# Fitting a minibinder to an acidic, partly aromatic surface

This site posed a problem of mixed chemistry: glutamates and aspartates lay among aromatic and aliphatic side chains, on a surface of strands and loops. Carboxylates are costly to take out of water, whereas nonpolar groups benefit from burial, and a binder had to accommodate both. The target was a DUF4178 domain-containing protein from Bacteroidota, possibly a single domain of it, and the binder was a helical protein of 92 residues.

Target sequence: MSNKLEIRPLVGFGDLKFGADQAEVENYLGEPQEIEDLPGEADESDAEVWNYWDEGHTVFFEKDMDNKCTCIETDNDEAILFGKKVFDLNENQIIELMETNGYKEIDSEDEEWGERRISYSDAVMDFYFEEDQLISVSWGVMIDIDNDKADWPK

Starting binder: MNRYEKFKEIFVEVYEELEEEFGVPEEIREFYEELVPEEDPEEYLPEYLELIGLLREFAKGLPPGERREALEILSEVLRFARALHFFAERRR

Predicted starting complex, target first:
Amino acid sequence: MSNKLEIRPLVGFGDLKFGADQAEVENYLGEPQEIEDLPGEADESDAEVWNYWDEGHTVFFEKDMDNKCTCIETDNDEAILFGKKVFDLNENQIIELMETNGYKEIDSEDEEWGERRISYSDAVMDFYFEEDQLISVSWGVMIDIDNDKADWPK
Amino acid sequence: MNRYEKFKEIFVEVYEELEEEFGVPEEIREFYEELVPEEDPEEYLPEYLELIGLLREFAKGLPPGERREALEILSEVLRFARALHFFAERRR
């Protein structure tokens, strides 16, 4: 049994996989409350952003990837990562959880707007904290810079 | 429209709502008025992000009911700021 709110690094969210088209996401998560654009920088693809304000999810579809889902962000405190309710964990506990599961390429920064970020490049994940409390998780697929292709999950 | 113009559009909407609903402290309003009408968000992104941080601290200082509402208003521009980092870092 998979949890509908299971964060699956490099793979997806519950039964939903990165690479899903918009119809598949709508079937899985329902209709978004708001749709916005995220313009690309320079020659990068524009993204279409689906906001699920009530559920706390944001889903990104990239136009150059045939509007496939490449990234999800959530602040839903029922989300599960590696069997744990990740929003119940502090920064050190999250670092330990990620390390235990084989992810070790960590970077961190205190952002100018006051949030603290830790990032795992090998998992393509960002965790944002306020005063040692997790407030947001983002994850997605890796993009090969040599050919601008996503490493879609199998 | 480019990503910085979109960012500014979202930020202006958020700022105006916070000012209307709660009233923004004078020093933050002065910073906004010196920065936002005059300076390109691409060139001055760090200053824009600093101003968002000041608004975030202002919102956190509000009474609990107003604090929640103010932080919800800020959430759209904060999600955009987080997305900027994420999209830059996922490439290898």

Every structure and outcome here was computed, and none was measured. Each round made one mutation in the baseline, the best binder up to that point.

## Round 1: lysine 60 to aspartate

The predicted effect was negative. In helix 3 of the binder, Lys60 had rested against the target's Glu130 and formed a salt bridge with it. Aspartate put a negative charge beside that carboxylate, probably turning attraction into repulsion.

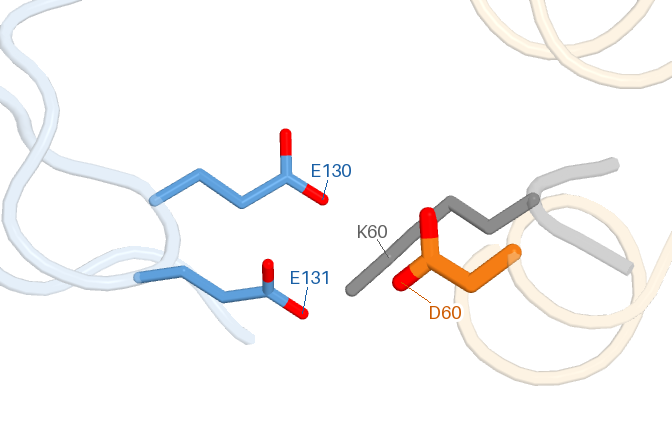
Lysine 60 to aspartate near target Glu130 and Glu131, with the old side chain gray, the new one orange and target residues blue. Only one of the repeated predictions is pictured each time, with dashes for its possible hydrogen bonds; some don't hold up in repeat predictions, and the text doesn't count them.

## Round 2: lysine 60 to asparagine

This mutation was predicted to be tolerated, though with no gain to displace the baseline. Asn60 replaced the salt bridge to the target's Glu130 with a hydrogen bond. Together with the aspartate result, this suggested that a neutral donor could serve here and that avoiding a like charge mattered most.

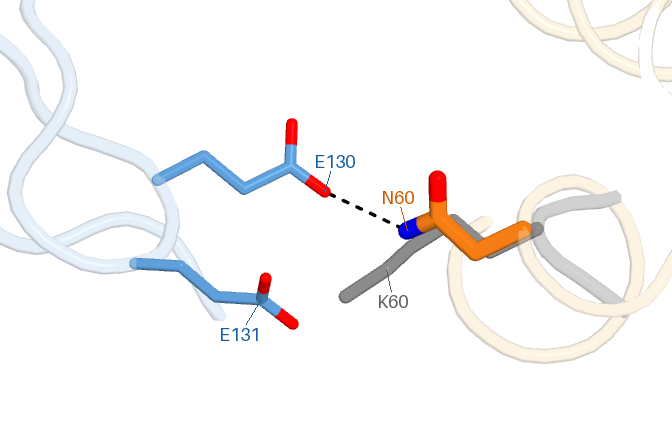
Lysine 60 to asparagine, shown with target Glu130 and Glu131.

## Round 3: arginine 3 to phenylalanine

Phenylalanine was disfavored by the calculation. Arg3, in helix 1, had lain against the target's Pro39 and Glu41 and paired with Glu41 and Glu44. In a shifted pose, Phe3 met target Glu36, Leu38 and Val49 and made a backbone hydrogen bond to Asp37. These contacts apparently did not compensate for removing a cation from beside an acidic loop.

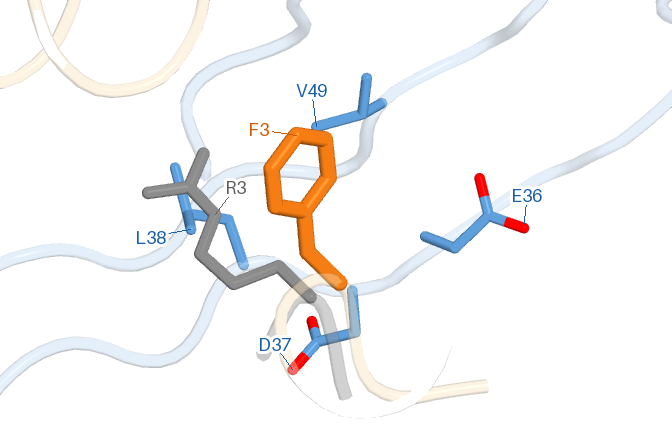
Arginine 3 to phenylalanine near target Glu36, Asp37, Leu38 and Val49, with the old binder laid onto the new pose.

## Round 4: arginine 3 to glutamate

The charge reversal underperformed in silico. Glu3 lost arginine's packing and salt bridges and sat close to the like charge of the target's Glu41. Both replacements thus pointed to a preference for a cation here, and the baseline kept Arg3.

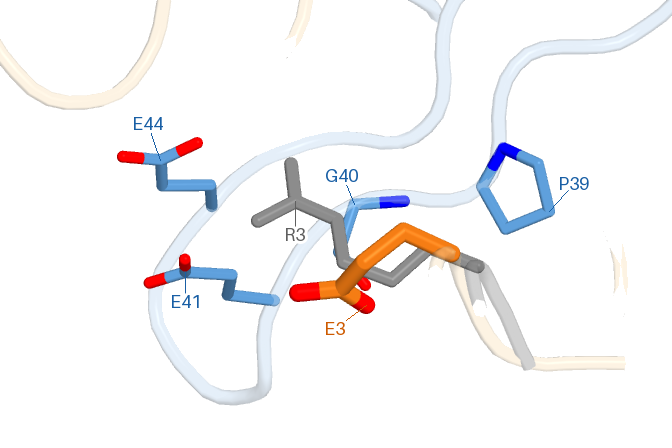
Arginine 3 to glutamate beside target Pro39, Gly40, Glu41 and Glu44.

## Round 5: isoleucine 52 to glutamate

Predicted affinity fell. Both side chains, in helix 3, only grazed the target's Trp113, so the direct contacts offered little explanation. Elsewhere, binder Arg56 and Lys60 stopped packing against target Glu130, and Arg91 lost its salt bridge to Asp148. Extra negative charge near an acidic surface may have been responsible.

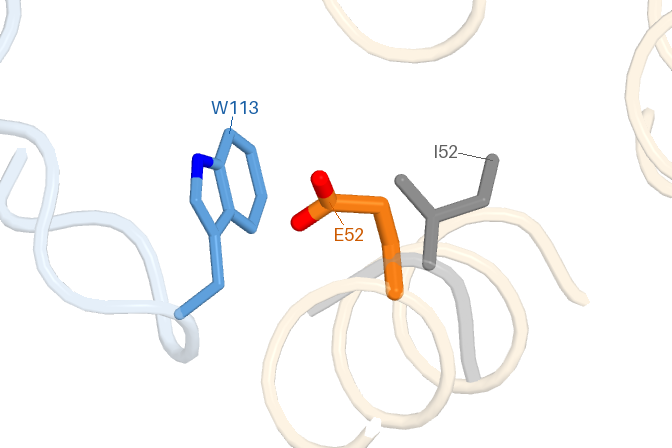
Isoleucine 52 to glutamate, with target Trp113.

## Round 6: leucine 78 to tryptophan

The predicted effect was neutral, and the baseline stood. Leu78, in helix 4, had leaned on the target's Trp113; the larger ring kept that contact and also reached Glu115. Binder Lys6 and Arg79 gained salt bridges to target Glu36 while Arg3 lost its own, so gains and losses may have cancelled.

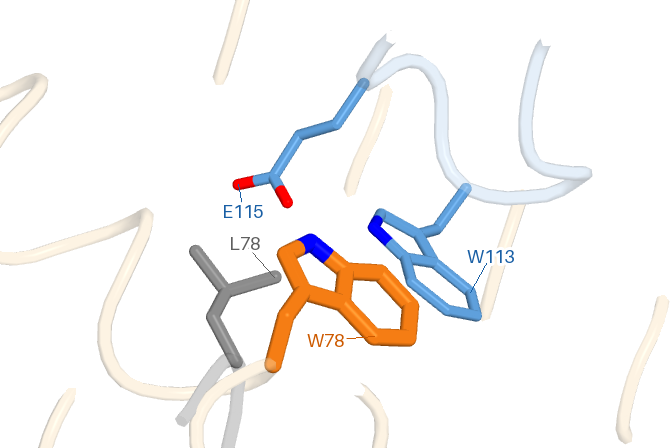
Leucine 78 to tryptophan next to target Trp113 and Glu115.

## Round 7: arginine 82 to glutamate

Glutamate here was predicted to be damaging. From helix 4, Arg82 had formed salt bridges with the target's Glu73 and Glu115 while lying against Tyr128 and Ser136. Glu82 still touched Tyr128 but faced those same carboxylates, where it was presumably repelled.

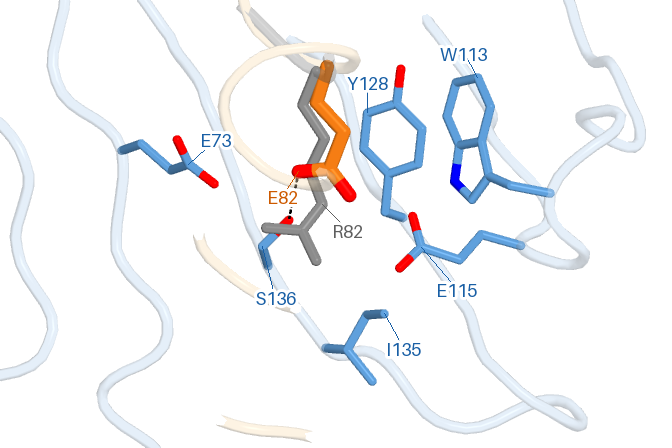
Arginine 82 to glutamate among target Glu73, Glu115, Tyr128 and Ser136.

## Round 8: arginine 92 to tyrosine

Predicted affinity was essentially unchanged, so Arg92 stayed. This terminal residue had hydrogen-bonded to the target's Ser121 and touched Met142. Tyrosine gave up Ser121, lay along Met142, Ile143 and Asp144, and hydrogen-bonded to Asp151. Backbone hydrogen bonds to target Ile143 and Ile145 persisted, which may explain why the side chain mattered little.

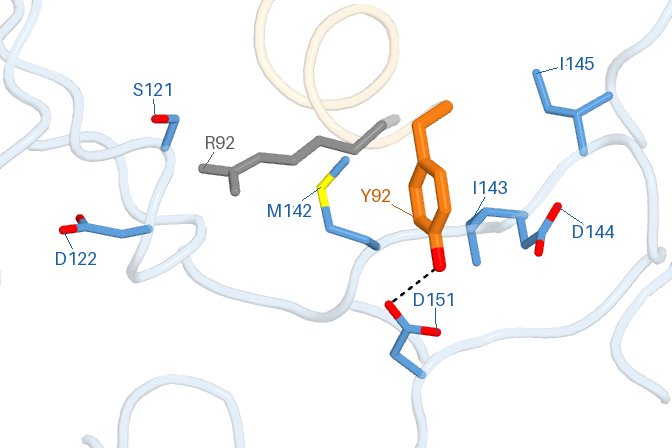
Arginine 92 to tyrosine, with target Ser121, Met142, Ile143, Ile145 and Asp151.

## Round 9: phenylalanine 87 to arginine

Arginine was predicted to be tolerated but brought no advantage, and it was not kept. Phe87, in helix 4, had nestled against the target's Leu38, Phe60, Glu62 and Cys71. Arg87 retained Leu38, formed salt bridges with Glu44 and Glu62, and hydrogen-bonded to the backbone of Ser45. Polar contacts seemed to make up for the lost aromatic packing.

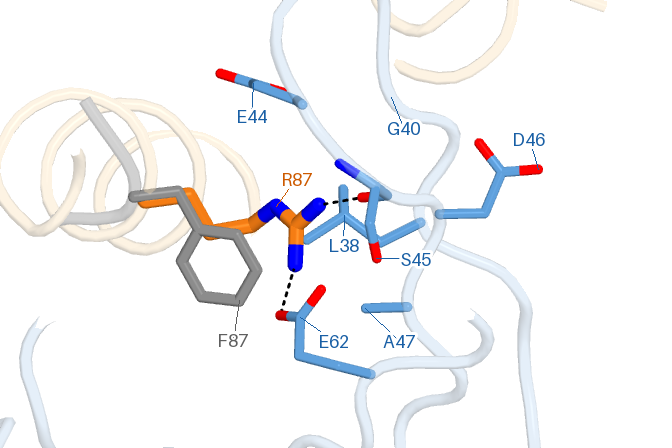
Phenylalanine 87 to arginine near target Leu38, Glu44, Ser45 and Glu62.

## Round 10: arginine 90 to tyrosine

Predicted affinity rose, and this design became the baseline. Near the end of helix 4, Arg90 had paired with the target's Glu62 and hydrogen-bonded to Thr70 and the backbone of Ile143. Tyr90 instead packed against target Ser121, Val124 and Asp126, with hydrogen bonds to Asp126 and the backbone of Met125.

Meanwhile, binder Arg91 took over the Glu62 salt bridge and bonded to the backbone of Thr70. The likely benefit was that a ring with a polar tip engaged a mixed patch while its neighbor covered the old partners.

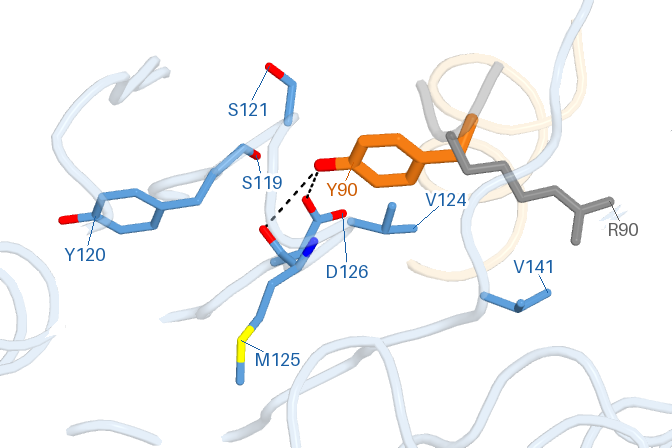
Arginine 90 to tyrosine against target Ser121, Val124, Met125 and Asp126.

## Round 11: phenylalanine 87 to leucine

Leucine underperformed the Tyr90 baseline in silico and was dropped. Phe87 had spanned the target's Leu38, Ala47, Phe60 and Glu62, but Leu87 reached only Leu38. It appeared to sacrifice packing without supplying the polar contacts that arginine had offered.

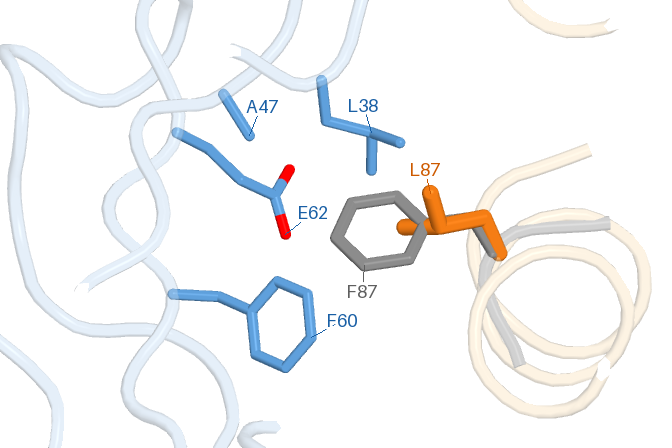
Phenylalanine 87 to leucine, with target Leu38, Ala47, Phe60 and Glu62.

## Round 12: leucine 78 to isoleucine

Isoleucine was favored by the calculation and joined Tyr90 in the baseline. Both isomers rested on the target's Trp113, and the small changes elsewhere, such as binder Phe87 reaching target Ser45, did not clearly explain the gain. Since the larger tryptophan had earlier made no difference, shape may have counted for more than size.

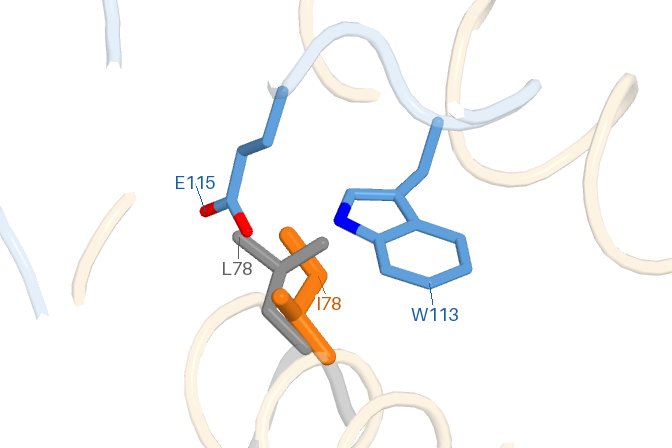
Leucine 78 to isoleucine beside target Trp113 and Glu115.

## Round 13: glycine 53 to phenylalanine

Predicted affinity fell sharply. Gly53, in helix 3, had just brushed the target's Glu112 and Trp113, whereas Phe53 pressed on Trp113 and Gly114. Binder Asn2 and Arg3 also lost contacts, including the salt bridge to target Glu44. The ring may have wedged the partners out of their preferred fit.

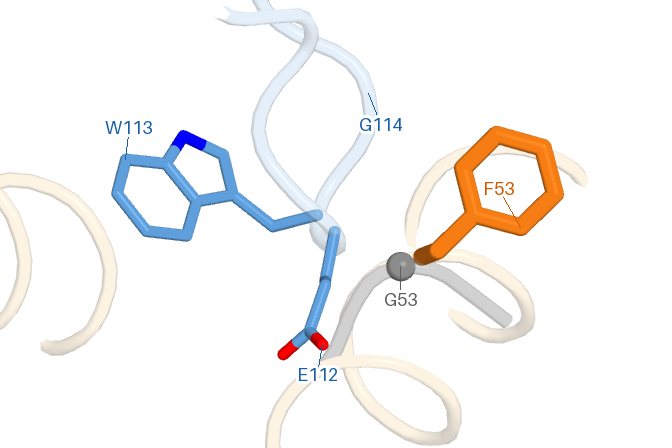
Glycine 53 to phenylalanine at target Glu112, Trp113 and Gly114.

## Round 14: glutamate 76 to arginine

The calculation was indifferent to this mutation, leaving the baseline in place. Glu76, in helix 4, had sat near the like charge of the target's Glu36, and Arg76 found no lasting partner. The apparent repulsion had probably cost little, perhaps because water screened it.

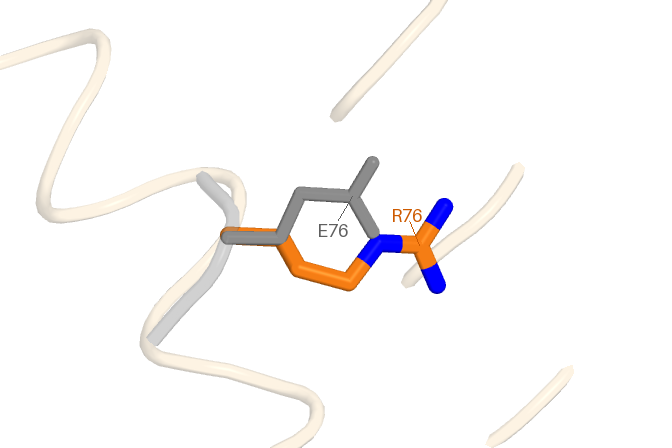
Glutamate 76 to arginine, with no target residue near enough to be drawn.

## Round 15: arginine 82 to methionine

The predicted effect was strongly negative. Met82 kept contact with the target's Tyr128 but lost Ser136 and the salt bridges to Glu73 and Glu115; contacts at the binder's N-terminus also rearranged. Methionine introduced no like charge, so this result and the glutamate one together implied that arginine's positive charge was itself valuable.

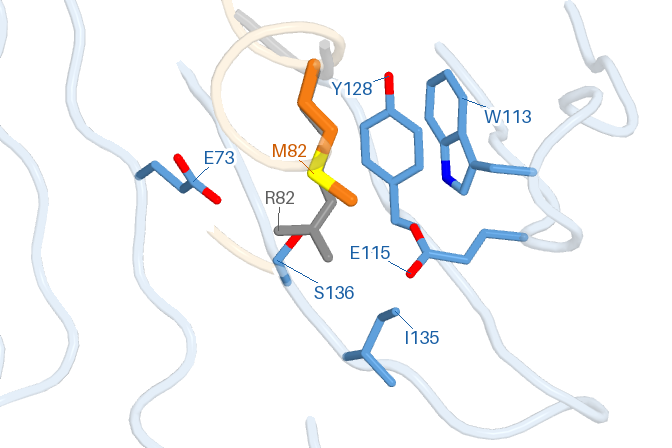
Arginine 82 to methionine among target Glu73, Glu115, Tyr128 and Ser136.

## Round 16: glycine 53 to alanine

Alanine was predicted to be highly damaging, and the baseline retained Gly53. The added methyl group packed against the target's Trp113, which glycine had only skimmed, and contacts shifted around the binder's N-terminus. Alanine usually suits a helix better than glycine does, so the likelier cause, as with phenylalanine, was a lack of room.

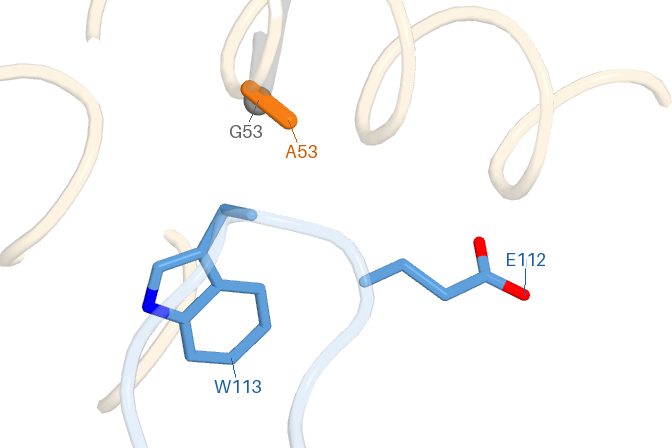
Glycine 53 to alanine near target Glu112 and Trp113.

## The resulting design

The best design carried arginine 90 to tyrosine and leucine 78 to isoleucine. It far outperformed the starting binder in silico, and its interface was predicted with confidence.

Final binder: MNRYEKFKEIFVEVYEELEEEFGVPEEIREFYEELVPEEDPEEYLPEYLELIGLLREFAKGLPPGERREALEILSEVIRFARALHFFAEYRR

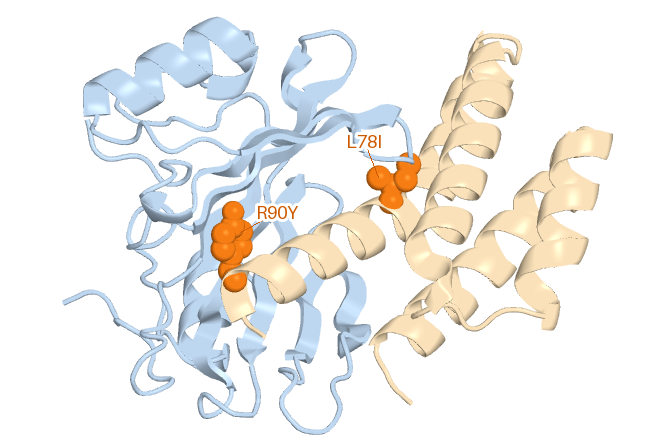
The final complex, with the target pale blue, the binder pale orange and the side chains that differ from the start as orange spheres.

## What this target asked of a binder

Helix 4 carried most of the modelled interface. There the predictions favored arginine at 82, facing target Glu73 and Glu115, and tyrosine at 90, by target Val124 and Asp126. Position 87 seemed to need either phenylalanine's broad packing or arginine's polar reach, as leucine fell short. Binder His85, Phe86 and Arg91 also made close contacts but were never varied.

Around the target's Trp113, the predictions favored isoleucine at binder position 78, isoleucine over glutamate at 52, and especially glycine at 53. Toward the edges, they favored arginine at 3 and accepted lysine or asparagine at 60, while the mutations at 76 and 92 made little difference.

The changes to avoid, by these calculations, were acidic residues at binder positions 3, 52, 60 and 82, removal of the cation at 3 or 82, and added bulk at 53, even a methyl group.